A nanobody against the HybE chaperone of Rhodocyclus tenuis

The surface covered by this nanobody was a largely hydrophobic patch of helix, strand and loop on a HybE family [NiFe] hydrogenase assembly chaperone from Rhodocyclus tenuis. Every structure and outcome here was computed, and none was measured.

The target: MPAIGNSPSASPAIAPAAPAVSGALHLHRDNPSTLLEAVFGDVGRQRMAGLPFLNPRLRVEAVDFADWQGHWLGVLITPWAMNLLLLPASEQGWPRLTQGAIRRVAFAAGNYDFVASVDARLGELHTCSLFSPVLEFADQDSARQTARAARIALTTLDDLAAVDTHAAGEISAPLSRRDFLRRAWR

The starting nanobody, numbered sequentially along its chain: DVQLQESGGGSVQAGGSLTLSCTASGLVLKNHSIGWYRQAPGKERELIATIASDGLMMYKDSVQGRFIITRDNTGDNTKSTVTLQMNRLKPEDTAVYYCNTIDMWTFYETWGQGTRVTVSS

Predicted structure:
């Protein structure tokens, strides 16, 4: 009886059985960092005035985009959010998804839900929010350090365990995503 | 597209309370902030309270301590209900109150149609 019911997580309704994704997959043969900064710099300039949660001390910066399982994984800092991004380097091993579809991605640090987005200049990419908003970052350096730490923590389980050794005085269980975000916020 | 539905406005005497509600629906809302703006007669529309998808709350000074924003993401990723509990209302809180969402990935906004709140002295 128990767990037999509907599992609300990772609904199969988001599976590739949805209407076919049209068009060719835009592949990023080179590091997408400069293109990401250009695209989201334009978004920032077009949408500056009056928005809540905008941190004027931050600028758009792509951090530590590198190969992960054959595709580009990195962190994008903007004045309004800090996001993990996956962009395709090849068609192999890239699950095609439509705008808004969700997939779960397994990292060494745990499973994270990514949302598919399609952009005219970037093509299809999958995104996961790390911070939304980013108001607690005093400057670009502190945001960048957090982005680098997050990028490392996702792919290295042992580093998460080591992070728990600070002022609390003893090693504890690996940080949950919520605990990680709470520390980086404050 | 995101759709917004507001409710809960009305008339109340000074010192009273009202609860506004905003239901946002769309494809994926977990990356959206949701907030409340108000526009008093002859004034500019002003942001008064917001709550991010991760629960971070911000309030304008004039309502802090009196208004409480909460967000309930119960159900799937395509719906959020945000409540604004307004306590110790003053005549200067009289305004049309608007619900707003911002897609924190693309920075696109969606606005509700507004609900009127009147606080009589």
């Amino acid at each position: 009886m128990p767990a037999i019911g509907n599992s609300p997580s990772a609904s199969p309704a988001i599976a590739p059985a949805a209407p076919a994704v049209s068009g060719a997959l835009h592949l990023h043969r080179d590091n997408p960092s400069t293109l990401l900064e250009a695209v989201f710099g334009d978004v920032g300039r077009q949408r500056m005035a009056g928005l809540p949660f905008l941190n004027p001390r931050l600028r758009v910066e792509a951090v530590d985009f590198a190969d992960w399982q054959g595709h580009w994984l990195g962190v994008l800092i903007t004045p309004w959010a800090m996001n993990l991004l996956l962009l395709p380097a090849s068609e192999q091993g890239w699950p095609r998804l439509t705008q808004g579809a969700i997939r779960r991605v397994a990292f060494a640090a745990g499973n994270y839900d990514f949302v598919a987005s399609v952009d005219a200049r970037l093509g299809e990419l999958h995104t996961c929010s790390l911070f939304s908003p980013v108001l607690e970052f005093a400057d670009q350096d502190s945001a960048r350090q957090t982005a680098r730490a997050a990028r490392i923590a996702l792919t290295t389980l042992d580093d998460l365990a080591a992070v728990d050794t600070h002022a609390a005085g003893e090693i504890s269980a690996p940080l949950s995503r919520r605990d990680f975000l709470r520390r980086a916020w404050r | 597209d995101v759709q917004l539905q507001e409710s809960g406005g009305g008339s109340v005497q000074a010192g009273g309370s009202l609860t506004l509600s905003c239901t946002a629906s769309g494809l994926v809302l977990k990356n959206h902030s949701i907030g409340w703006y108000r526009q008093a007669p002859g004034k500019e529309r002003e942001l008064i309270a917001t709550i991010a998808s991760d629960g971070l709350m911000m309030y304008k000074d004039s309502v802090q301590g009196r208004f409480i924003i909460t967000r309930d993401n119960t159900g799937d990723n395509t719906k959020s209900t945000v409540t604004l509990q307004m306590n110790r209302l003053k005549p200067e809180d009289t305004a049309v109150y608007y619900c707003n969402t911002i897609d924190m990935w693309t920075f696109y906004e969606t606005w509700g149609q507004g609900t009127r709140v009147t606080v009589s002295s």

At the outset, the binder's CDR3 lay against target F40, L85 and W80, while CDR2 covered P52 and F53. Each candidate was compared with the parent, the best design up to that point.

1. We begin in CDR1, with L to Y at position 27 and N to H at position 31. L27 had no steady contact, and N31 grazed target V115, T127 and S129. Given both substitutions, the model expected diminished binding. No reliable pose emerged, and neither could be blamed alone.

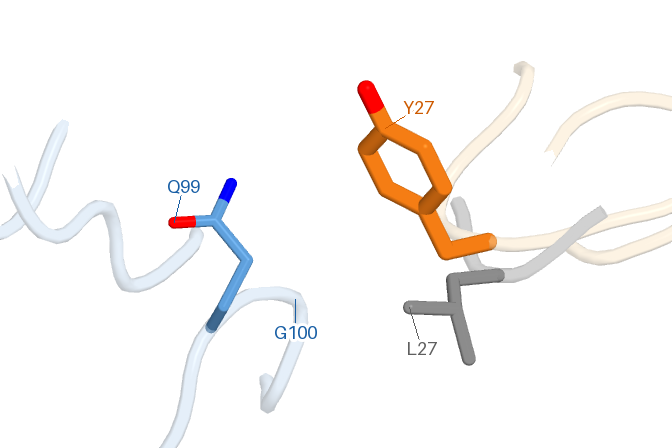
L to Y at position 27 near target Q99 and G100, with the old side chain gray, the new one orange and target residues blue. Throughout, dashed lines are the polar contacts of just the one model drawn; the discussion ignores those that don't recur across predictions.

2. Next came Y to V at position 108, a CDR3 residue without a lasting contact. Afterwards, the binder was predicted to bind much as before. The tyrosine may have contributed little, though the pose was uncertain. The parent stayed.

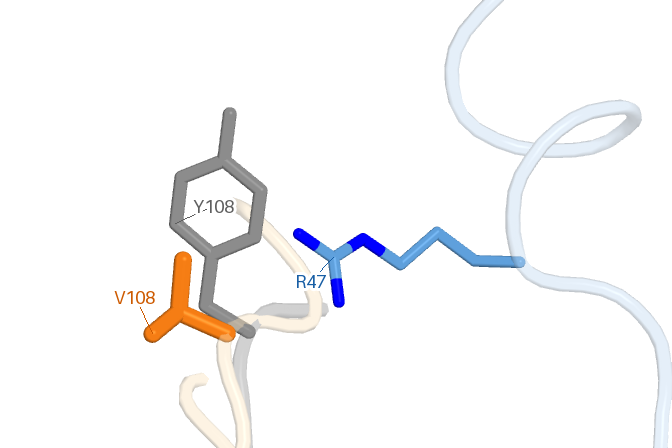
Y to V at position 108, near target R47.

3. Its neighbour went from E to F at position 109, where the glutamate had brushed target R47. This variant's predicted grip was looser. Its pose was unresolved, but losing a negative charge near arginine may have mattered.

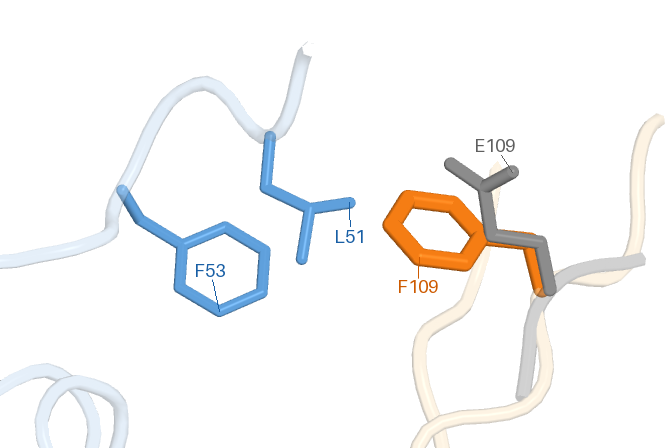
E to F at position 109, with target L51 and F53.

4. This candidate paired T to W at position 50, in CDR2, with M to T at position 104, in CDR3. T50 had rested on target P52 and F53, while M104 lay against W80 and hydrogen-bonded to it through the backbone. The model expected weaker binding. Crowding at 50 or lost packing at 104 was plausible, but no dependable pose settled the question.

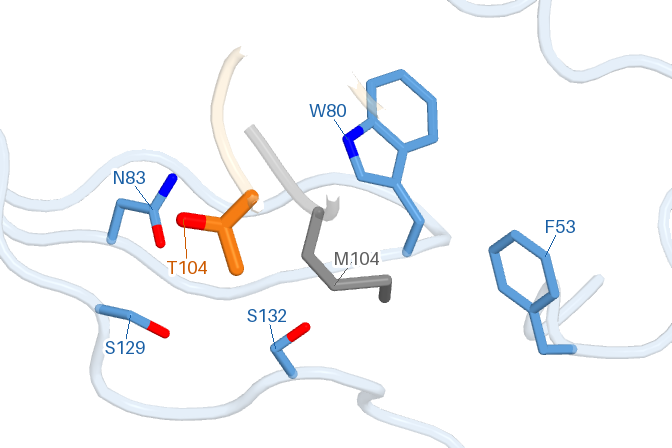
M to T at position 104, with target F53, W80 and N83.

5. Back in CDR3, we had Y to W at position 108 and E to W at position 109. Only the glutamate had reached the target, lightly, at R47. After these substitutions, the binder was predicted to bind more loosely, with no clear pose. Again an aromatic had replaced the acid, though its separate effect was unknown.

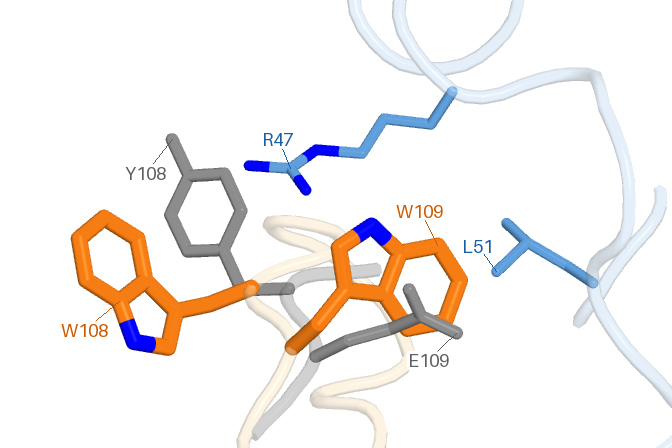
Y to W at position 108 and E to W at position 109, near target R47 and L51.

6. Then came L to P at position 27, where leucine had no firm contact. The computed grip was about the same. Proline found no partner either, and although a shifted pose added hydrogen bonds from binder S53 to target S132 and from the F107 backbone to target R47, the parent was kept.

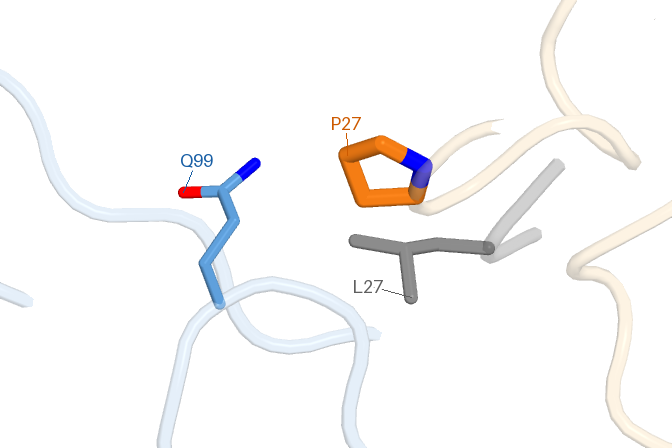
L to P at position 27, near target Q99.

7. In CDR2, D to M at position 54 replaced an aspartate that skimmed target S132 and P133. Given this substitution, the model expected poorer binding. The pose was uncertain, and the contacts offered no explanation.

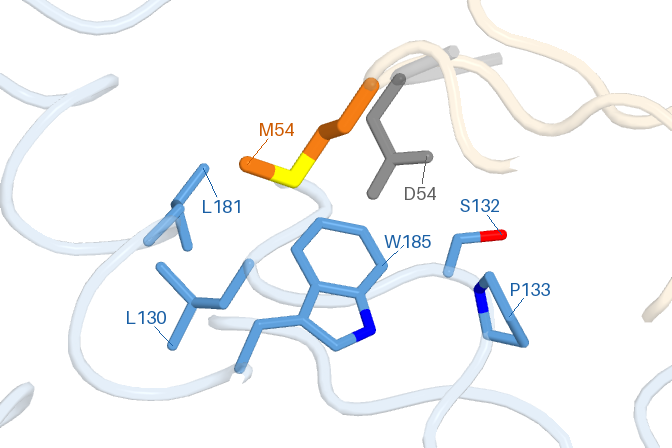
D to M at position 54, near target S132 and P133.

8. D to H at position 54 came with M to Y at position 104, altering the residues beside target S132 and against W80, respectively. The binder was expected to hold less tightly, and could not be placed with confidence. Either substitution could have been responsible.

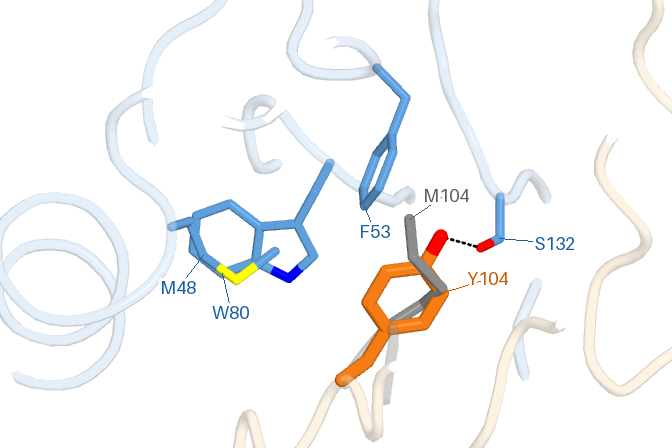
M to Y at position 104, with target M48, F53 and W80.

9. Now consider L to V at position 56 with W to F at position 105. In CDR2, L56 had touched target P133. In CDR3, W105 had nestled among F40, L76, N83, L85, L125 and T127, hydrogen-bonding to S117. The predicted grip was tighter, and this became the parent. F105 kept most of that packing without the hydrogen bond, V56 lost steady contact, and binder I102 and F107 shifted onto target F53 as T50 left it. The smaller ring may have seated better, but neither substitution was tested alone.

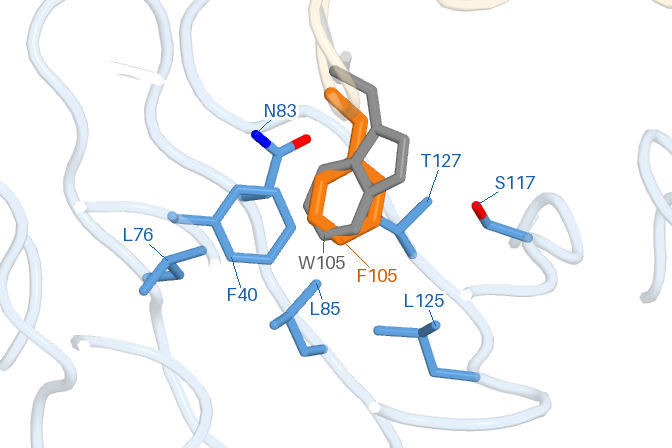
W to F at position 105, among target F40, N83, L85, S117, L125 and T127.

10. N to R at position 31 replaced a CDR1 residue that just reached target V115 and S129. The model expected improved binding, and arginine was carried forward. It hydrogen-bonded to target S117 and T127, suggesting that its length brought donors within reach of these strand hydroxyls. Binder L27 also met target Q99, while I102 and F107 left F53.

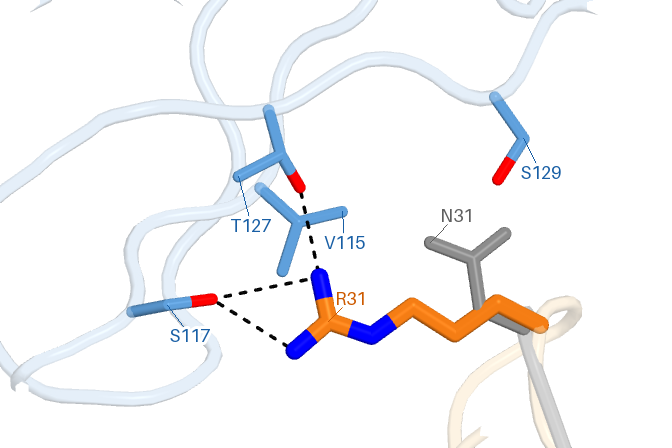
N to R at position 31, with target V115, S117, T127 and S129.

11. In CDR3, T to Q at position 106 changed a residue in glancing contact with target V43. Afterwards, the binder was predicted to bind far more loosely. No trustworthy pose was found, though a flexible polar amide may have suited these hydrophobic surroundings poorly.

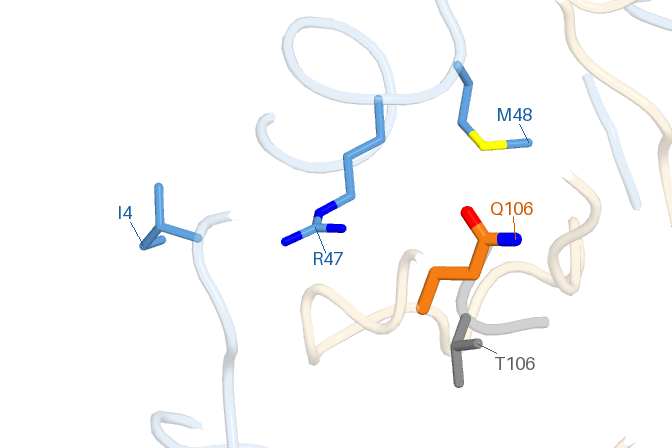
T to Q at position 106, with target R47 and M48.

12. The same threonine, at the edge of target V43, underwent T to W at position 106. This variant's modelled grip was tighter, making it the parent. Tryptophan lay against target F40, S117, D119 and L122, hydrogen-bonding to S117 and, through its backbone, to R47. A broad ring with a donor apparently filled space that threonine and glutamine could not, outweighing losses that included binder E109's salt bridge to R47.

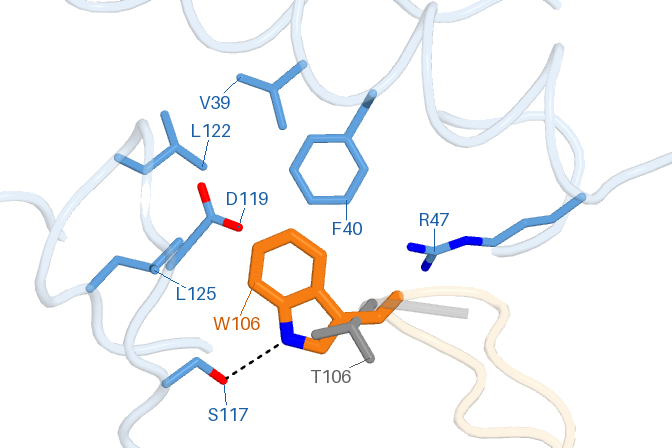
T to W at position 106, among target F40, R47, S117, D119 and L122.

13. I to W at position 102 enlarged a CDR3 residue resting on target P52 and F53. The model expected greatly diminished binding. Tryptophan touched L51 and P52 instead, while binder S33 lost target F53 and binder S53 lost its bond to S132. The bulk probably displaced the neighbouring loops.

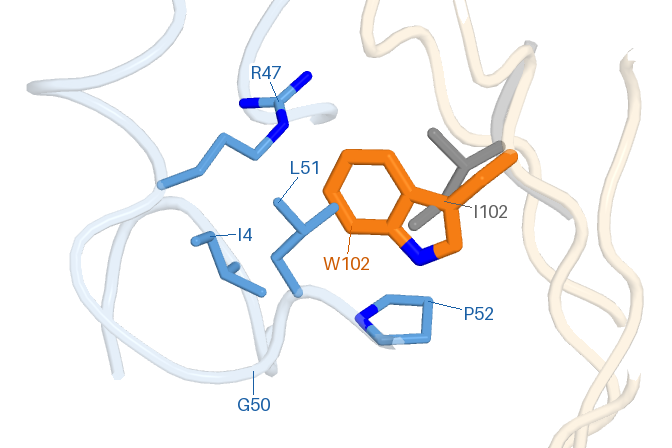
I to W at position 102, with target L51 and P52.

14. F to G at position 107 removed a CDR3 ring lying against target R47, M48, L51, L54 and W80. After this substitution, the binder was predicted to bind tighter, and glycine was retained. It only grazed the target helix, but binder T50 gained target P52, V56 gained P133, and I102 gained M48. Extra room or backbone freedom may have let the rest settle.

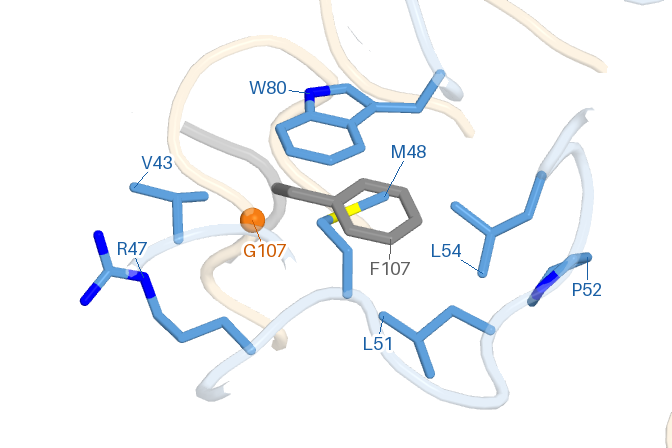
F to G at position 107, with target R47, M48, L51 and W80.

15. In CDR1, V to I at position 28 lengthened a side chain touching target V115. The predicted grip was essentially unchanged. Isoleucine also reached G100, apparently to little benefit, so valine stayed.

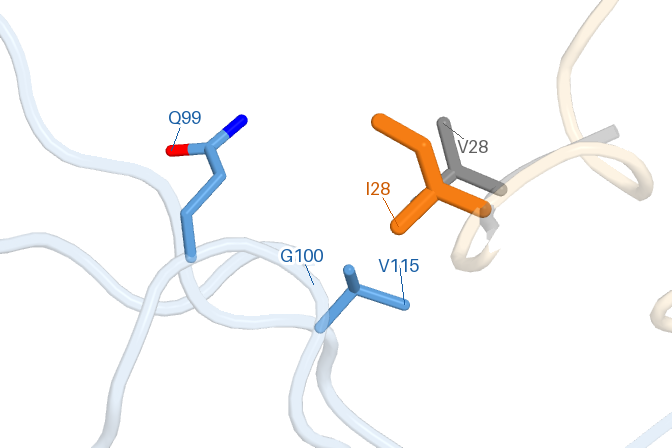
V to I at position 28, with target G100 and V115.

16. G to E at position 107 put a side chain where glycine had skimmed target V43, R47 and M48. The model expected much weaker binding. Glutamate formed a salt bridge with R47 and touched M48 and L51, but binder I102 lost M48 and V28 lost V115. Like phenylalanine, it may have obstructed better packing elsewhere.

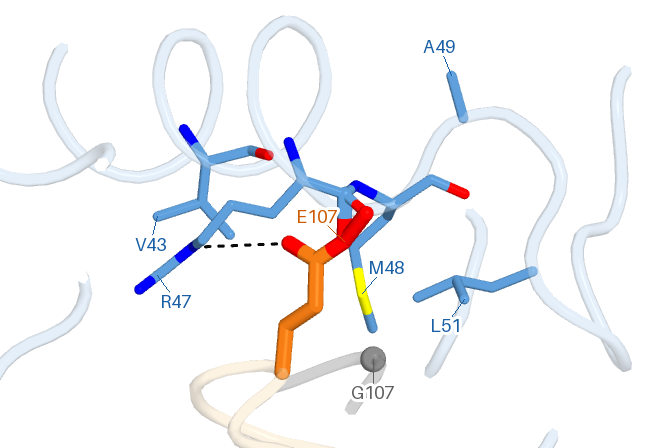
G to E at position 107, with target R47, M48 and L51.

17. L to S at position 27 shortened a CDR1 residue that brushed target Q99 and G100. The binder was expected to bind as before, and the parent stood. Serine still grazed G100, suggesting a peripheral position.

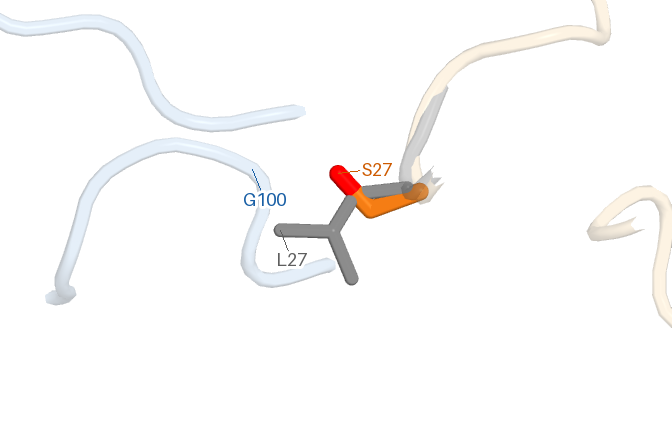
L to S at position 27, near target G100.

18. S to A at position 53 removed a CDR2 hydroxyl lightly touching target S132. The computed grip was neither tighter nor looser, so serine remained. Alanine kept the light contact, implying that the hydroxyl added little.

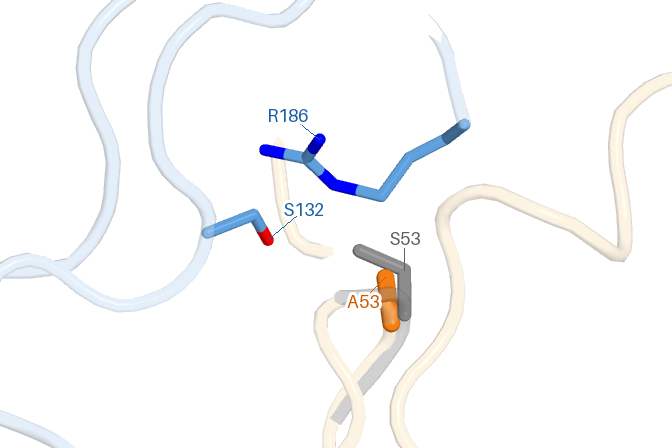
S to A at position 53, near target S132.

The best design was therefore candidate 14, carrying R31, V56, F105, W106 and G107. It had a confidently modelled interface and was predicted to bind far better than the start.

Its sequence: DVQLQESGGGSVQAGGSLTLSCTASGLVLKRHSIGWYRQAPGKERELIATIASDGVMMYKDSVQGRFIITRDNTGDNTKSTVTLQMNRLKPEDTAVYYCNTIDMFWGYETWGQGTRVTVSS

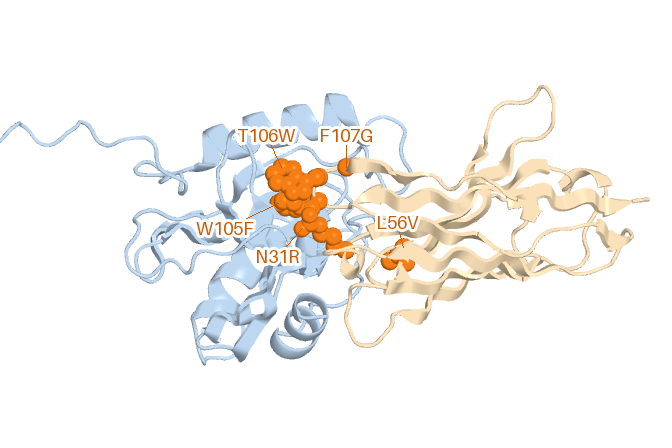
The final complex, with the target pale blue, the binder pale orange and side chains that differ from the start as orange spheres.

So what did this target want? The predictions favored an aromatic pair in CDR3: F105 against target F40, N83, L85, L125 and T127, and W106 beside it, donating a hydrogen bond to S117. Binder M104 held target W80, and backbone hydrogen bonds from 104 and 105 to W80 and from 106 to R47 secured the loop. Modest side chains at binder positions 33, 47, 50, 52, 56, 58 and 102 covered the target's P52 and F53 loop, while V28 met V115. Arginine was favored at 31, although its hydrogen bonds did not persist in the final model.

The predictions argued against glutamine at 106, tryptophan at 102, phenylalanine at 109 and methionine at 54. At 107 they preferred glycine to both a well-packed ring and a salt bridge, a reminder to judge each contact by what it does to the rest of the interface.